A lysine stands out in the middle of the site on this target, a DUF2383 domain-containing protein from Salinisphaera, its long, charged side chain set in a helical surface rich in alanine and leucine. The binding comparisons here come from assessing modelled interfaces, so structures and outcomes alike are computed, not measured.

Target: MVTLVGNESELTDLLQNLVRLDYDAIDAYDAAIERLEDTKAQEMLRAFRKDHERHIADLTPHITGLGAEVPAGSGPKHLLTEGKVKVAALAGDSAILTAMATNEVETESAYRSASERDDVDGELAEKLRAGMADEARHKEWMKERA

Starting minibinder: DDDDADDNAAFVPLLQAFFQAAQRVIDDPKLDEEIDRLLERYKKVATPKQFEAIKKYGDEIREFRRAQ

A model of the two together, with the target as the first chain:
């Protein structure tokens, strides 16, 4: 049973699920930006959201190169990632940023696991490590601001 | 600033624990009991509105697992 992204047996499934995670993240970012009162936090999250869009663009040629279809949107975990933000918003900006940081931990873990696979090298490995680093940077900013 | 960004300081730490347990319940049905225990702790510190929202979130997670 594969429910944690990053440990799929097939590389194609893993990359497709990473794209779905990035779409899930974008939806959560939109929910957070809409609800945050701190305008500096809103600006930073808009920039971090663009990083998730870039992750999708970076993975796209690798997925098509494997002969697979690129996901066009969020996966079933959308309810988990966006839902955290909506619940957290009832407790204010600090809770919103805390919820967002937990989402970034999950995405960082998925990218880390993907980058450590034996069948990942070259440009794909570089893109996966860059995505992991982006998630760590997002997470740390959110934790510091929260 | 005297204005605490959190309406309830005890609420935020329990949110993190709840979100972590909720993620794991998708993988492990035994963790339903952990969610119920966290909801009981949460009820003691949450406003009624906050509690209703997190309970609804927990129900949605269980529905998501059932659909898998």

That lysine is the target's K84. The binder's first helix lies across it and reaches A91, A95 and A99, while its third follows P76, L80, V87 and L90. Each step modifies the current lead, initially this design.

## Step 1: A5R and F64Y

Predicted binding is about the same with A5R and F64Y. Originally, A5 in helix 1 grazes the target's S94, and F64 in helix 3 rests on its P76. The variant cannot be placed reliably, so its contacts are unknown and the starting design stays.

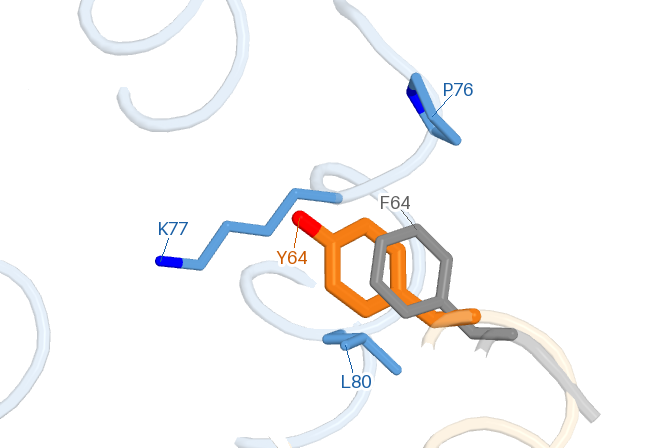
F64Y near the target's P76, K77 and L80, with the old side chain gray, the new one orange and target residues blue. Only one of the repeated predictions is pictured each time, with dashes for its possible hydrogen bonds; the description keeps to bonds found in a majority of the models.

## Step 2: D27E and F64K

D27E with F64K gives a poorer predicted binder. The loop residue D27 hydrogen-bonds to the target's T3, and a longer glutamate might spoil that geometry, while lysine removes the ring against its P76. With no trustworthy pose, both explanations are tentative.

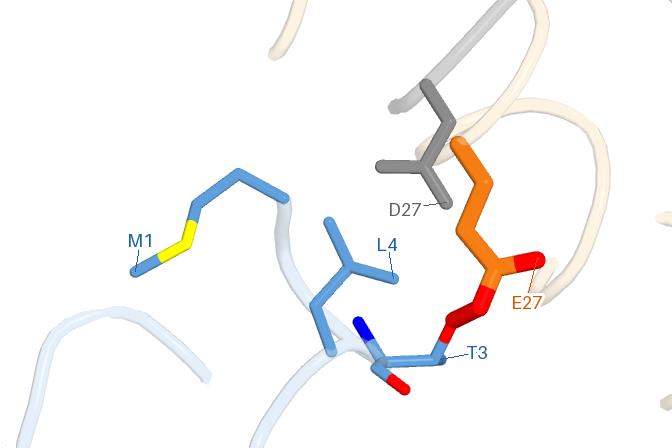
D27E beside the target's M1, T3 and L4.

## Step 3: F11L and Q20E

With F11L and Q20E, both in helix 1, predicted affinity increases greatly. Leucine keeps phenylalanine's contact with the target's A91, and E20 brushes its T102, where glutamine had no stable partner. The binder shifts: V12 gains the target's S94 and F19 its T102, while L15 and I26 lose contacts. The smaller leucine may let the helix settle better, though neither substitution is isolated. This becomes the current lead.

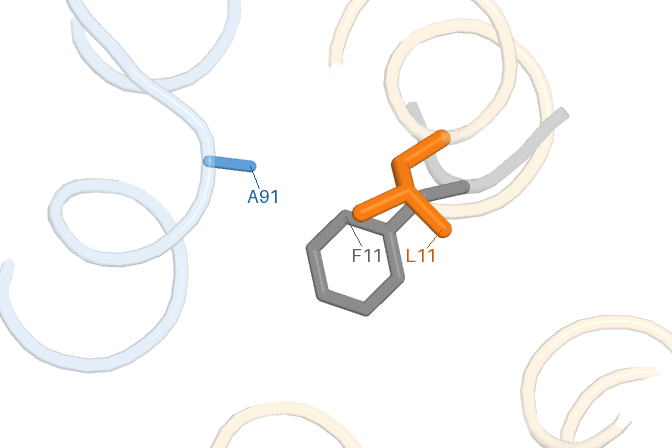
F11L against the target's A91.

## Step 4: Q16F and F64Y

Q16F and F64Y together make predicted binding much weaker. F16 extends glutamine's contact with the target's T98 to T102, but Y64 holds only its L80, losing P76 and K77. The binder's L11, V12 and F19 each lose a contact too, so a bulky ring at 16 may disturb the helix's seating.

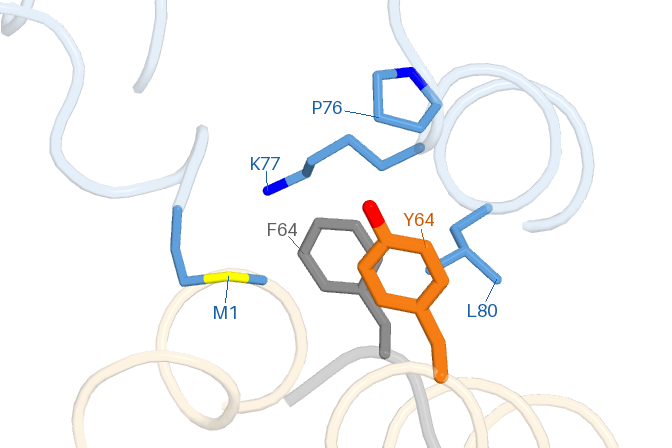
F64Y among the target's M1, P76, K77 and L80.

## Step 5: Q23D and F64Y

Predicted binding is stronger with Q23D and F64Y. On helix 1, glutamine's hydrogen bond to the target's K84 becomes a salt bridge, plausibly outweighing repulsion from its nearby E106. Y64 keeps phenylalanine's contacts with the target's P76, K77 and L80. Since step 4 shares this tyrosine, the gap between them reflects positions 16 and 23. Both substitutions join the current lead.

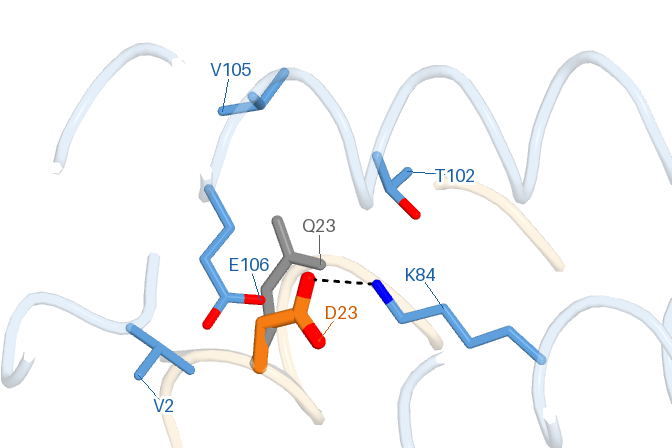
Q23D with the target's K84, T102 and E106.

## Step 6: D23F and A53I

D23F and A53I are expected to hurt badly. Phenylalanine cannot form the salt bridge to the target's K84, and I53 in helix 3 loses alanine's light touch on its V87 and L90. The binder adopts a different pose in which neither new residue makes steady contact, perhaps because the charge pair helped position it.

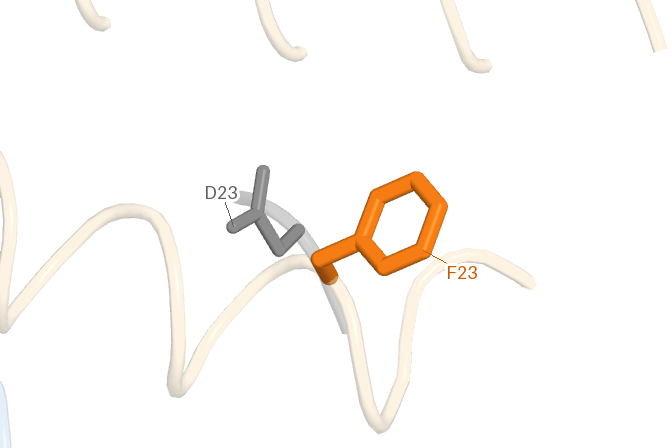
D23F with the old binder laid onto the new pose and no target residue close enough to draw.

## Step 7: K49A and I54V

Shortening two helix 3 residues, K49A and I54V, leaves predicted affinity essentially unchanged. A49 only skims the target's L90, which lysine lay against, while V54 still meets its V87. Neither position seems to need its full length, but the current lead stays.

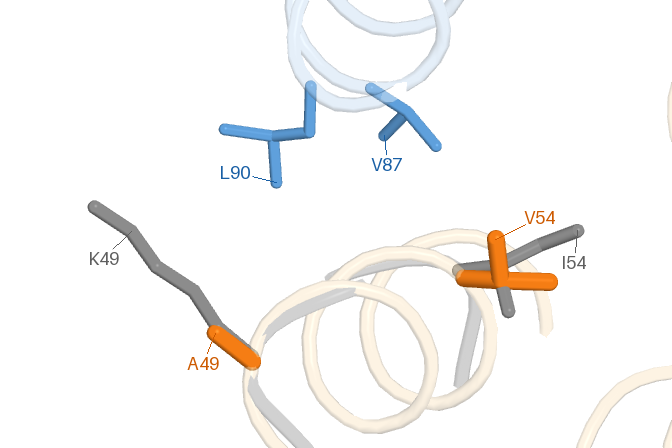
I54V and K49A beside the target's V87 and L90.

## Step 8: V12T and Q16K

Predicted affinity decreases with V12T and Q16K. Valine spans the target's S94, A95 and T98, whereas threonine keeps only T98, which K16 touches just as glutamine did. Trading a methyl for a hydroxyl probably suits this shallow patch poorly, although the new charge could contribute.

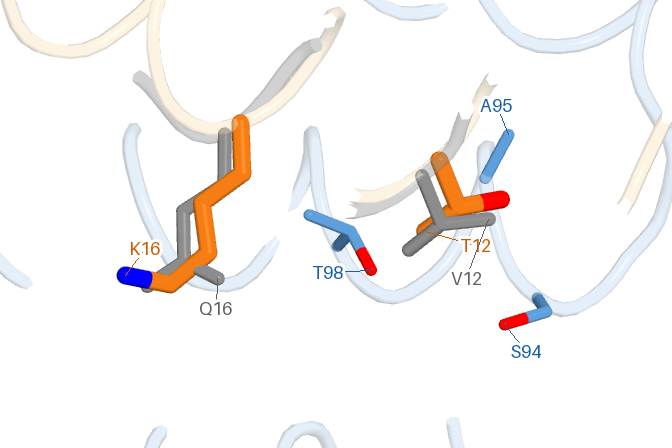
V12T and Q16K facing the target's S94, A95 and T98.

## Step 9: Q16T and F19T

The Q16T, F19T variant is a far poorer predicted binder. F19 covers the target's K84, V87, A99 and T102; threonine hardly reaches K84, and T16 leaves the target's T98. The pose shifts, and D23 swaps its partner from the target's K84 to K77. Losing the ring likely removes a central support.

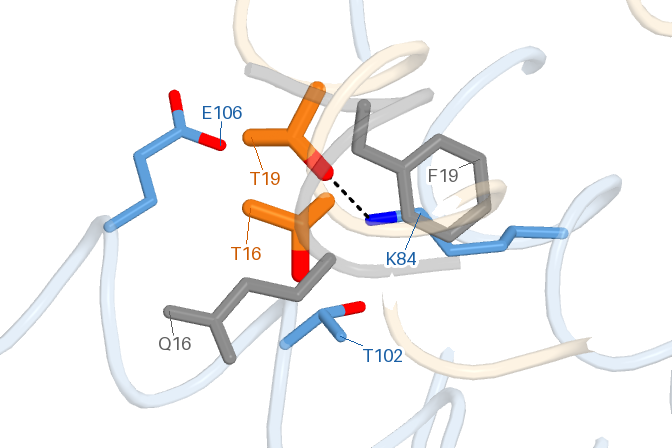
F19T and Q16T near the target's K84, T102 and E106, with the old binder laid onto the new pose.

## Step 10: A5P and N8K

A5P and N8K weaken predicted binding. Position 5 has no steady target contact either way, while K8 loosens asparagine's contact with the target's A91. That loss may matter, or proline may disturb the start of helix 1.

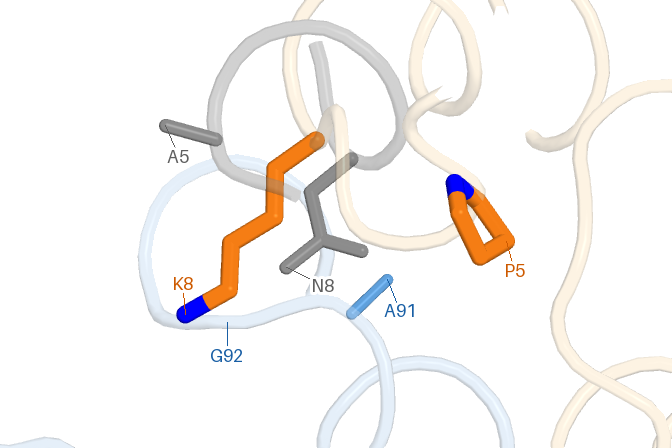
N8K and A5P near the target's A91 and G92.

## Step 11: L11F and F19Y

Predicted affinity falls sharply with L11F and F19Y. The restored F11 moves from the target's A91 to A88 and A95. Y19 leaves the target's V87, A99 and T102, reaching K77 and hydrogen-bonding to E106. In this shifted pose V12 and Q16 lose packing, which the new bond apparently cannot repay.

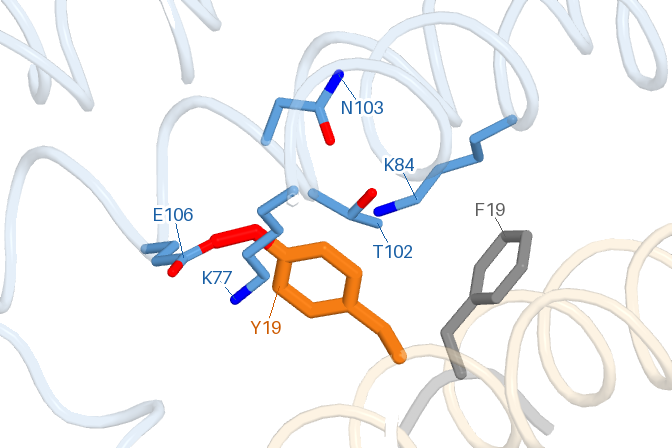
F19Y among the target's K77, K84, T102 and E106, with the old binder laid onto the new pose.

## Step 12: F19E and I54V

F19E with I54V is expected to hurt. Glutamate forms a salt bridge with the target's K84 and keeps T102, but gives up V87 and A99; V54 retains V87. The binder shifts and V12 loses its whole patch. As I54V was tolerated in step 7, the missing ring is the likelier cause.

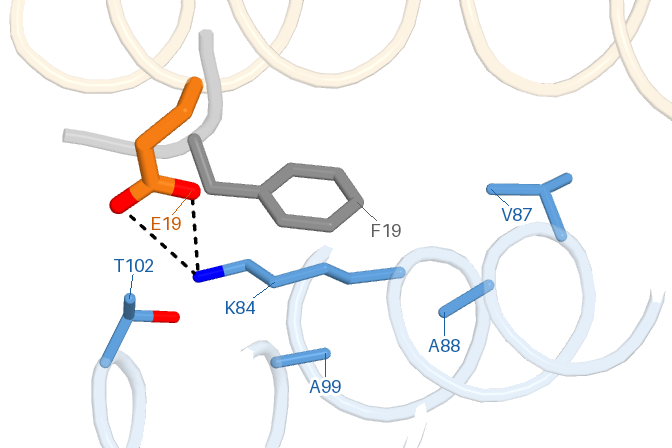
F19E among the target's K84, V87, A99 and T102.

## Step 13: F19Y and R24Q

Predicted binding is far weaker with F19Y and R24Q. Tyrosine keeps most of phenylalanine's contacts, dropping the target's V87 and hydrogen-bonding to its K84 backbone. Position 24, in helix 1, has no steady target contact before or after. The contacts hardly explain so large a loss; burying a hydroxyl may be costly, or arginine may matter indirectly.

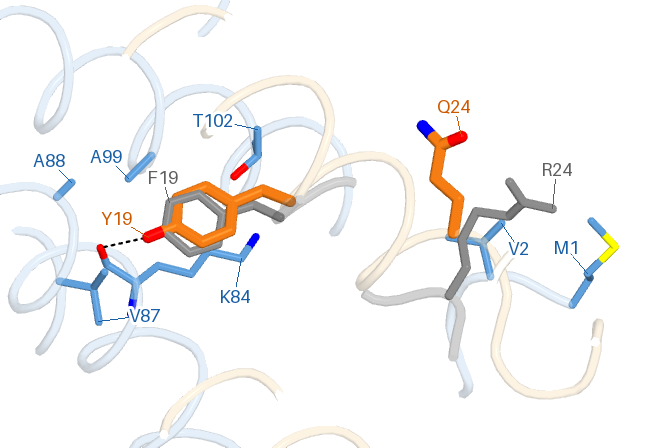
F19Y and R24Q with the target's V2, K84, V87, A99 and T102.

## Step 14: R24F and Q50M

R24F and Q50M produce a much poorer predicted binder, with no dependable pose. Q50 in helix 3 lies against the target's L90 and hydrogen-bonds to its backbone, a bond methionine cannot reproduce. R24 is also replaced again, so the cause remains open.

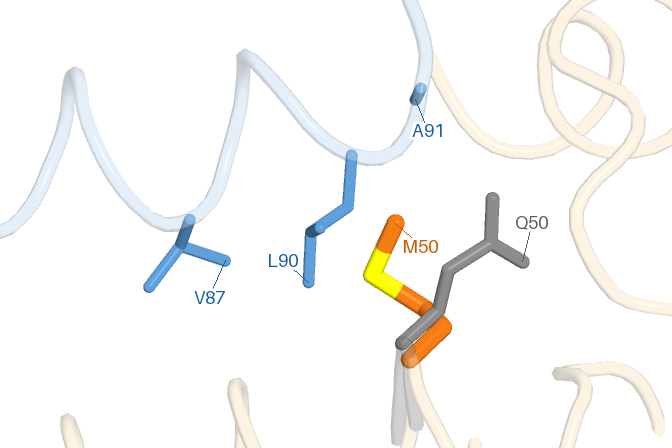
Q50M near the target's V87, L90 and A91.

## Step 15: L11M and V12N

Predicted affinity drops with L11M and V12N. Methionine makes only glancing contact with the target's A91, where leucine packed. Asparagine hydrogen-bonds to the target's S94 but abandons A95 and T98. As in step 8, a polar residue at 12 covers less surface, which may explain the decline.

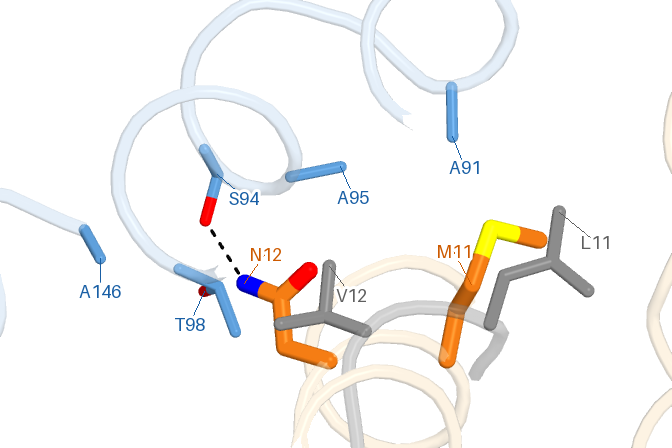
V12N and L11M beside the target's A91, S94, A95 and T98.

## Step 16: I54L and Y57H

I54L and Y57H make little difference to predicted binding. L54 still meets the target's V87. H57, also in helix 3, keeps its L80, K84 and V87 but loses G83 and the hydrogen bond to the L80 backbone. Ring packing may matter more than that bond. The current lead stays.

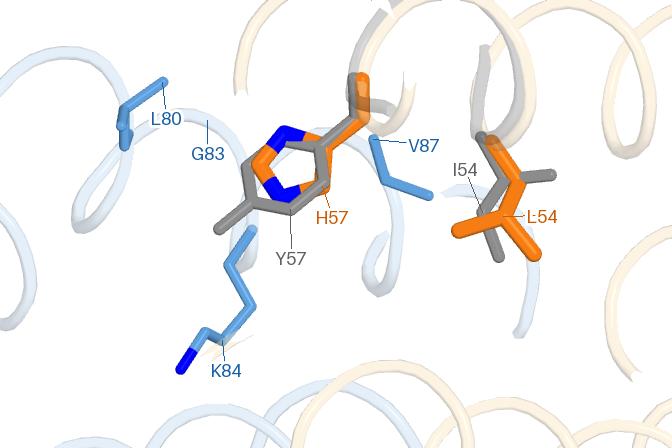
Y57H and I54L against the target's L80, G83, K84 and V87.

## Step 17: K56L and E60I

K56L and E60I, in helix 3, are expected to help. Lysine had no stable target partner and glutamate only grazed the target's L80; now L56 sits on its V87 and I60 on its G83. Glycine leaves room for a branched side chain, and both substitutions plausibly bury more nonpolar surface. The binder's I26 and D27 gain contacts near the target's N-terminus, while F19 and K49 lose some. This becomes the current lead.

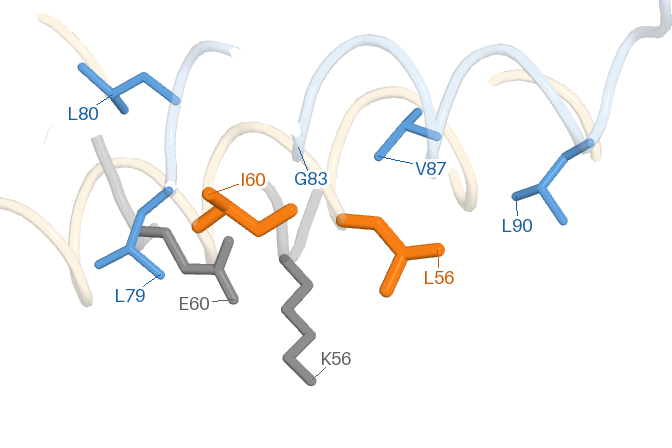
E60I and K56L facing the target's L80, G83 and V87.

## Step 18: N8K and R37E

With N8K and R37E, predicted binding is much weaker. K8 loses asparagine's contact with the target's A91, and I26 comes away from its T3, L4 and L80. Position 37, in helix 2, has no steady target contact with either charge. Lysine at 8 again accompanies a decline, though the charge reversal could act indirectly.

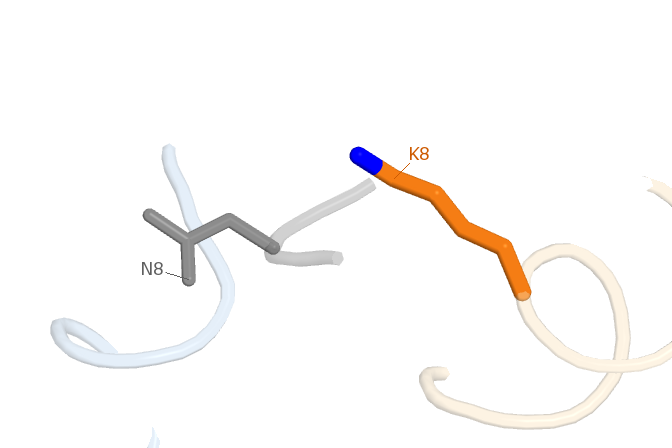
N8K with the old binder laid onto the new pose and no target residue near enough to draw.

## What the target wants

The best design comes from step 17 and carries F11L, Q20E, Q23D, K56L, E60I and F64Y. It is a far better predicted binder than the start, with a confidently modelled interface.

Final minibinder: DDDDADDNAALVPLLQAFFEAADRVIDDPKLDEEIDRLLERYKKVATPKQFEAIKLYGDIIREYRRAQ

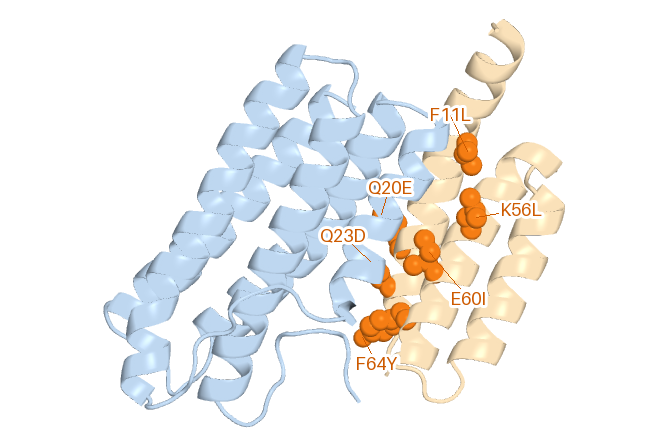
The final complex, target pale blue and binder pale orange, with side chains that differ from the start as orange spheres.

On helix 1, the predictions favor compact hydrophobic residues, L11 and V12, over the target's A91 to T98, with N8 and Q16 alongside. They favor phenylalanine at 19 against the target's K84 and A99, and aspartate at 23 to pair with that lysine. The binder's I26 and D27 hold the target's N-terminal loop through packing and hydrogen bonds.

On helix 3, they favor nonpolar L56 and I60 over the target's V87 and G83, a ring at 57 along its L80 to V87, and an aromatic residue at 64 by its P76 and L80. Positions 49 and 54 appear tolerant.

With the caveat that every substitution came paired, the predictions argue against lysine at 8, polar residues at 12 or 19 (tyrosine included), phenylalanine at 11, 16 or 23, and replacing R24. A new hydrogen bond or salt bridge does not appear to compensate for lost packing along helix 1.